# Side-chain swaps in a minibinder against a RelE/ParE family toxin

The target was a RelE/ParE family toxin of a type II toxin-antitoxin system from the Rhizobium/Agrobacterium group, possibly a single domain of it: MGKTADLPAKSTGNPSSTICAAAFKPVGEYRLRPAAEQDLREIWAYGTQRWSHEQAERYLNLLFDKFEEIAAFPDSGEDVSWIKRDYRRRRVGVHMIFYRKLDLAIIDIIRVLHERMDVERQLD

The starting design was a minibinder of 67 residues: MSFYELAKEVAKLSPEQREEFAEYARKLSPELYERLLRGLPSKNGPSVAEIFFRSRAENALRRIKAQ

The site combined helical target residues (L40, R41, W44, E57, L60, N61, F64, D65, F67 and E68) with strand residues E29, Y30 and L32 and loop residues F24, P26 and V27. The starting binder met it through helix 4. Binder V48 lay against target L40, R41 and W44, I51 against W44, E57 and L60, and F52 against Y30 and F64. On the same helix, R54 formed a salt bridge with target E57, S55 hydrogen-bonded to N61, and R56 rested on F64 and E68 while pairing with D65 and E68.

All structures and outcomes described here were predicted by computation, not measured. Each trial made swaps in the parent, the best binder up to that point.

## Trial 1: Y24L

Y24L, in helix 2, gave a much lower predicted affinity and was discarded. The tyrosine had only grazed target E68, yet the leucine variant could not be placed on the target with confidence. So marginal a contact does not explain the loss, although the ring may have supported the binder's own fold.

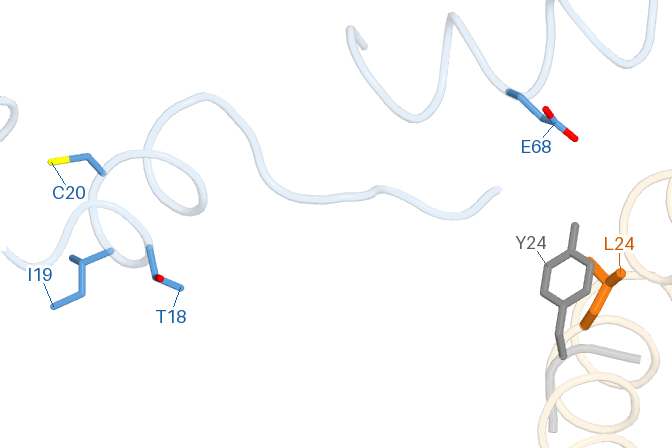
Y24L near target T18, I19, C20 and E68, with the old side chain in gray, the new one in orange and target residues in blue. These views use one predicted model apiece and draw its polar contacts as dashes; the text goes by what most predictions agree on, which may be fewer bonds.

## Trial 2: I51A

With I51A in helix 4, predicted affinity fell far below the parent's. The isoleucine had fitted against target W44, E57 and L60, and no reliable binding arrangement emerged with alanine. A methyl group was probably too small to cover this largely nonpolar patch. The parent was retained.

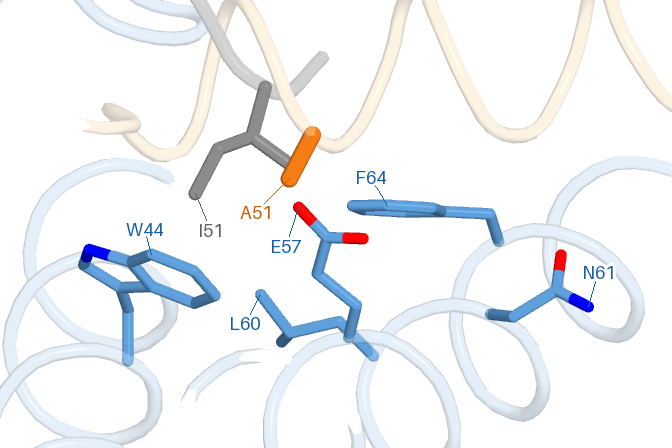
I51A with target W44, E57, L60, N61 and F64.

## Trial 3: I51L + S55N

The helix 4 swaps I51L + S55N left predicted affinity about the same and were not kept. Binder L51 still met target W44 and E57 but exchanged L60 for F64, while N55 lay against F64 and hydrogen-bonded to D65 in place of N61. As the binder shifted, its R63 gained a salt bridge with target E68 and its R56 left F64. Leucine apparently preserved the bulk that alanine had lacked.

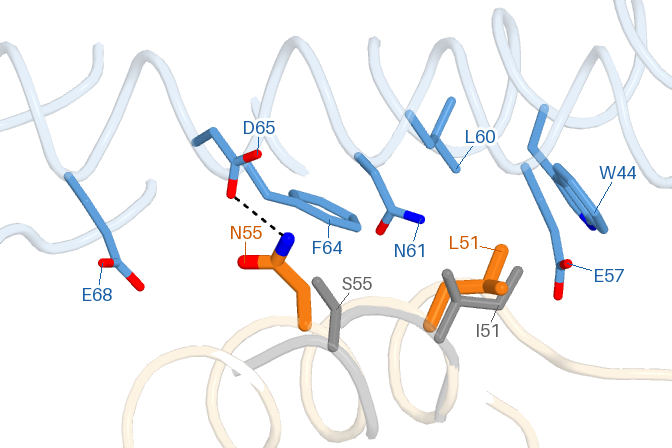
I51L + S55N among target W44, E57, L60, N61, F64 and D65.

## Trial 4: K27H + S47N + S55A

For K27H + S47N + S55A, predicted affinity was much lower, and the parent stood. Binder K27, in helix 2, had only brushed target K3, loop residue S47 had no stable partner, and S55 had bonded to target N61. The variant yielded no dependable complex. Removal of the S55 hydroxyl is a plausible cause, but the swaps were not separated.

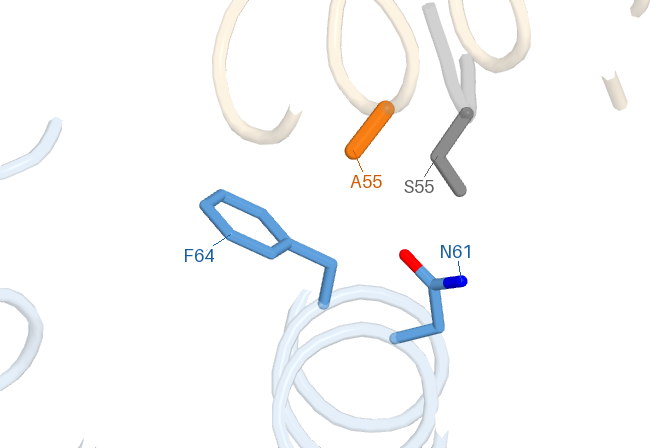
S55A beside target N61 and F64.

## Trial 5: S55H + I64L

S55H + I64L, both in helix 4, raised predicted affinity, and the variant became the parent. Where serine had bonded to target N61, histidine lay across N61, F64 and D65 and hydrogen-bonded to D65. The binder moved, its N59 gaining a hydrogen bond to target E68 while its R56 lost hold of F64 and D65.

Binder position 64 made no consistent contact before or after. Histidine, whose ring offers both a flat surface and a donor for a carboxylate, was therefore the likelier contributor, though it was not tested alone.

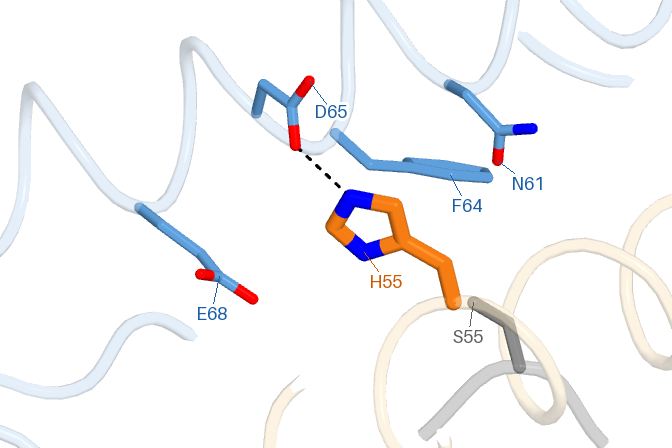
S55H with target N61, F64, D65 and E68.

## Trial 6: F52H

The single helix 4 swap F52H produced a higher predicted affinity and was carried forward. Histidine kept the contacts that phenylalanine had made with target Y30 and F64 and added a hydrogen bond to Y30. A polar ring probably suited the tyrosine, which presents a hydroxyl as well as an aromatic face. The gain came despite a shift that broke the salt bridge from binder R56 to target E68.

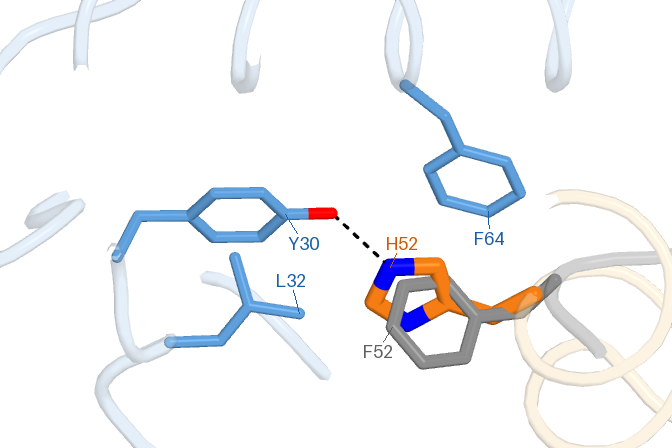
F52H beside target Y30, L32 and F64.

## Trial 7: E20N

After E20N in helix 2, predicted affinity was essentially unchanged, so the parent remained. Neither side chain engaged the target steadily. A salt bridge that the parent made between binder R63 and target E68 disappeared as the binder moved, at no evident cost.

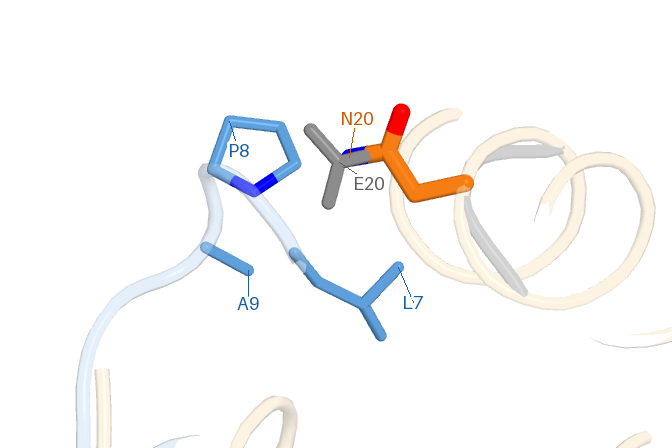
E20N near target L7, P8 and A9, with the old binder superimposed on the new pose.

## Trial 8: E23A + Y33F + H55N

E23A + Y33F + H55N roughly matched the parent in predicted affinity and was not adopted. In helix 2, A23 gave up a faint contact with target S11, and position 33 in helix 3 had no lasting contact either way. Binder N55 hydrogen-bonded to target N61 and D65 and stayed against F64, while binder I51 and N59 settled onto F64 and E68, respectively. In this setting, asparagine seemed able to stand in for histidine.

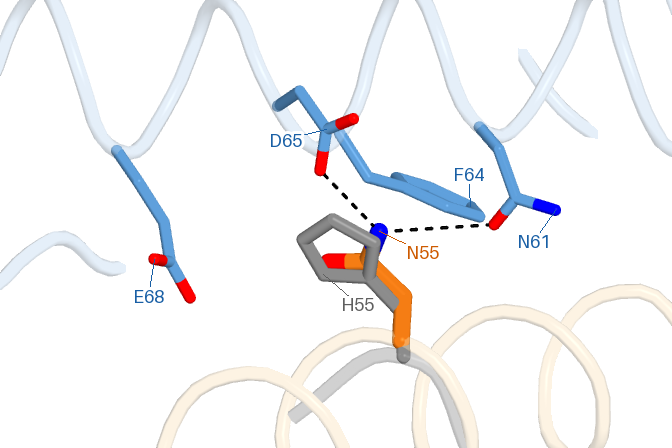
H55N with target N61, F64, D65 and E68.

## Trial 9: K27F + I51D + H55T

Combining K27F + I51D + H55T lowered predicted affinity sharply, and the swaps were dropped. Binder K27 had no regular partner in the parent, but I51 and H55 had together covered target W44, E57, L60, N61, F64 and D65. The variant's placement was uncertain. Aspartate would have brought a negative charge to a nonpolar patch beside target E57, and threonine may have been too short to reach D65, but neither effect was isolated.

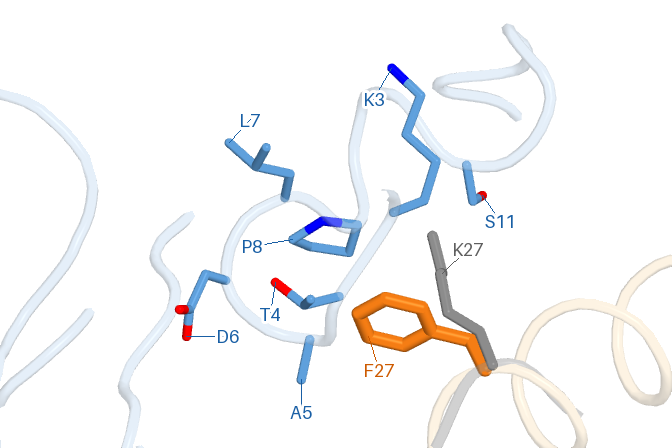
K27F near target K3, A5, L7 and S11, with the variant superimposed on the earlier design's pose.

## Trial 10: P46A + R56Y + Q67N

With P46A + R56Y + Q67N, predicted affinity was lower, and the parent was kept. In the loop before helix 4, alanine preserved the backbone hydrogen bond to target W44 but lost the proline ring's packing against it. Binder Y56 skimmed target F24 and P26, where arginine had skimmed Y30, and the terminal N67 just reached target A23. Binder N59 also lost its bond to target E68. Either this or the reduced cover of W44 could have mattered.

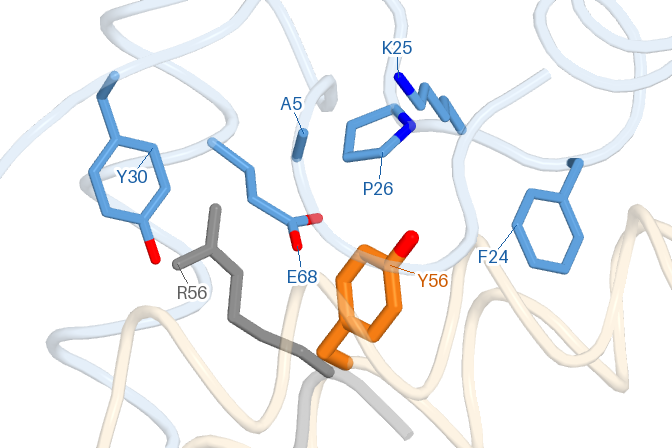
R56Y with target F24, P26, Y30 and E68.

## Trial 11: E23K + R56V

E23K + R56V made no clear difference to predicted affinity and was set aside. Binder K23 lacked the glutamate's light contact with target S11, and V56 only grazed Y30, F64 and E68. Binder I51 gained contact with target F64, and N59 a hydrogen bond to D65. Arginine at position 56, having already lost its salt bridges, appeared replaceable.

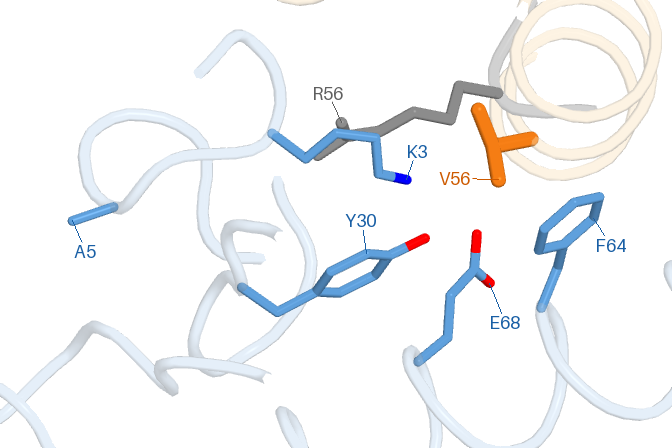
R56V near target Y30, F64 and E68.

## Trial 12: E20Q + E23A + A49D

The variant E20Q + E23A + A49D had a higher predicted affinity and became the parent. Binder Q20 rested against target F24, whereas glutamate had found no stable partner. Neither A23 nor D49, in helix 4, held a target contact. In the shifted complex, binder K27 formed a salt bridge with target E29, and N59 bonded to D65. A neutral amide may lie more comfortably on an aromatic ring than a carboxylate does, but the gain belonged to the swaps as a set.

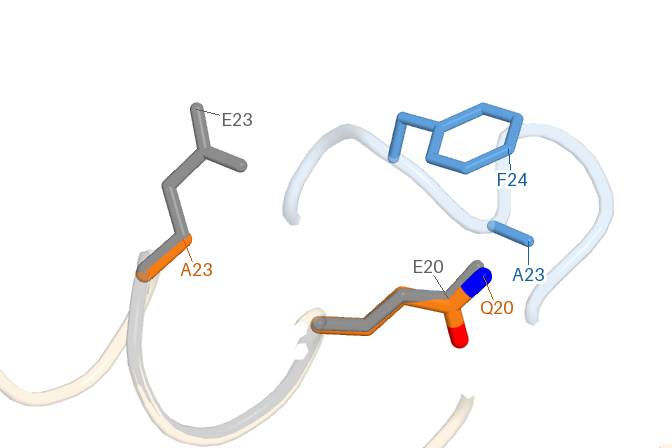
E20Q + E23A near target A23 and F24, with the old binder superimposed on the new pose.

## Trial 13: A7G + S47D

A7G + S47D lowered predicted affinity and was not retained. Position 7, in helix 1, had no steady contact with the target, and loop residue D47 made only glancing contact with target W44. The binder shifted, losing the links from its K27 to target E29 and from its N59 to D65, which suggested an indirect effect.

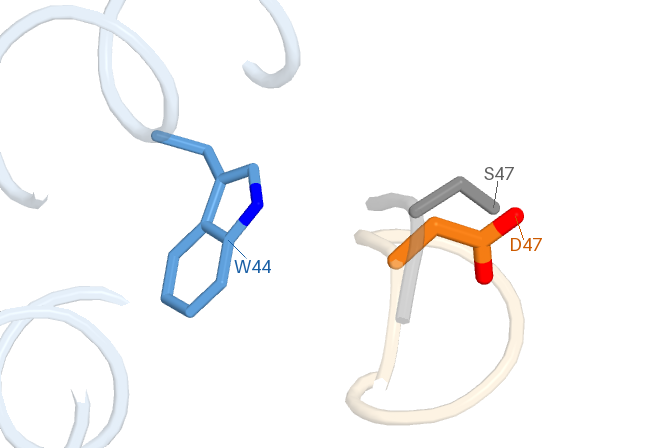
S47D beside target W44.

## Trial 14: A7G

A7G alone also gave a lower predicted affinity, leaving the parent in place. The position still had no persistent target contact, and binder N59 again lost its bond to target D65. Glycine tends to destabilize helices, so it may have loosened the scaffold, both here and in the preceding trial.

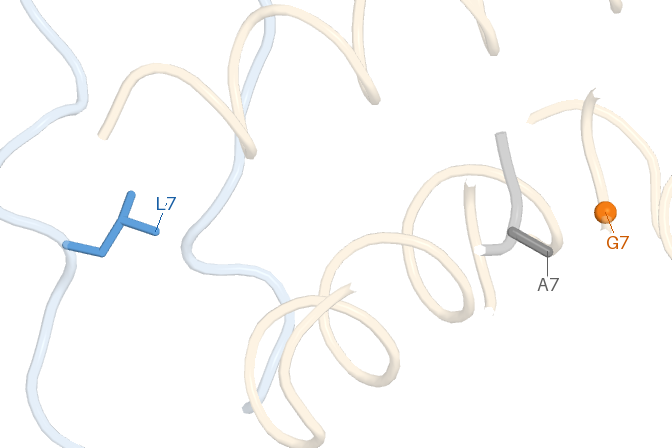
A7G with target L7.

## Trial 15: Y4E + K27R + K43P

Under Y4E + K27R + K43P, predicted affinity stayed about level, and the parent was unchanged. Binder positions 4, in helix 1, and 43, in a loop, had no stable target partners. R27 merely brushed target F24 and E29 in place of the lysine's salt bridge, and binder N59 lost its bond to D65. Neither link therefore seemed essential, and their loss is unlikely to account fully for trials 13 and 14.

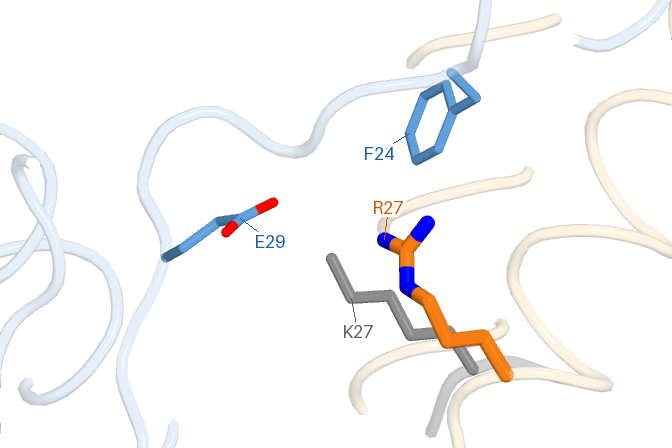
K27R beside target F24 and E29.

## Trial 16: K12Y + L37W + R63N

K12Y + L37W + R63N came out lower in predicted affinity and was rejected. In helix 4, R63 had lain against target V27, whereas the shorter asparagine scarcely reached P26. The bond from binder N59 to target D65 was also lost. Positions 12 and 37, in helices 1 and 3, did not engage the target, but their new rings could have disturbed the fold, so the cause remained unresolved.

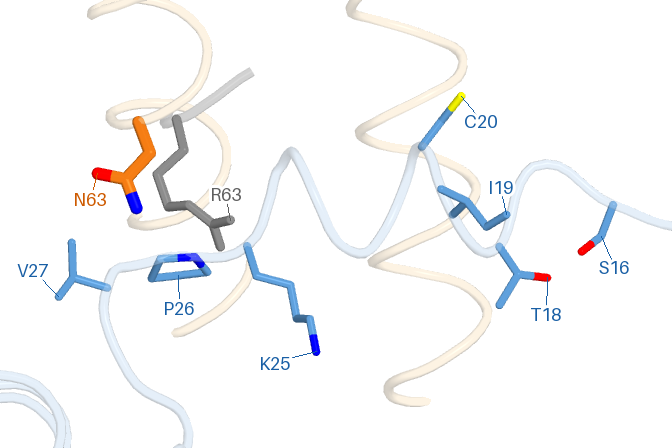
R63N near target K25, P26 and V27.

## The final design

The best design was that of trial 12, carrying E20Q + E23A + A49D + F52H + S55H + I64L: MSFYELAKEVAKLSPEQREQFAAYARKLSPELYERLLRGLPSKNGPSVDEIHFRHRAENALRRLKAQ

Its predicted affinity was much higher than the starting design's, and its interface was modelled with confidence.

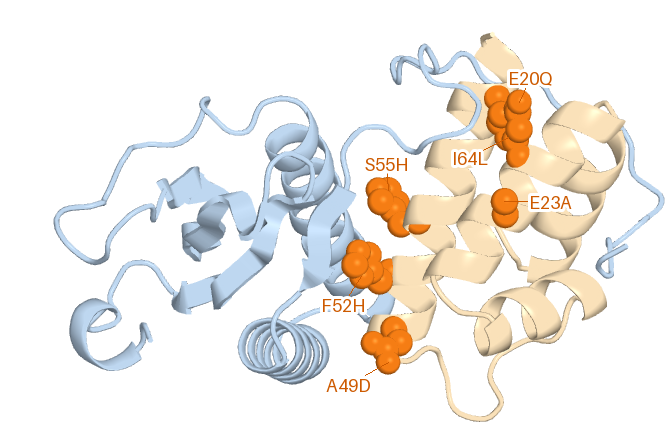
The whole final complex, with the target in pale blue, the binder in pale orange and side chains that differ from the start as orange spheres.

## What the target wants from a binder

The predictions favored an interface carried by helix 4. At one end, binder V48 and I51 covered the patch of target L40, R41, W44 and L60, with R54 pairing with E57 alongside. Position 51 called for a bulky aliphatic side chain. Further along, residues that both pack and hydrogen-bond were favored: histidine at 52 against target Y30, L32 and F64, and histidine, or possibly asparagine, at 55 against N61, F64 and D65.

Around this core, binder N59 bonded to target D65 and E68, R63 lay on V27, and R56 bonded to Y30, although valine had been tolerated there earlier. From helix 2, Q20 met target F24, Y24 met P26, and K27 made an apparently dispensable salt bridge with E29.

The predictions argued against alanine at binder position 51, leucine at 24 and glycine at 7. Less certainly, since these swaps came in combinations, they also disfavored a negative charge at 51, alanine or threonine at 55, and the removal of binder P46 or R63.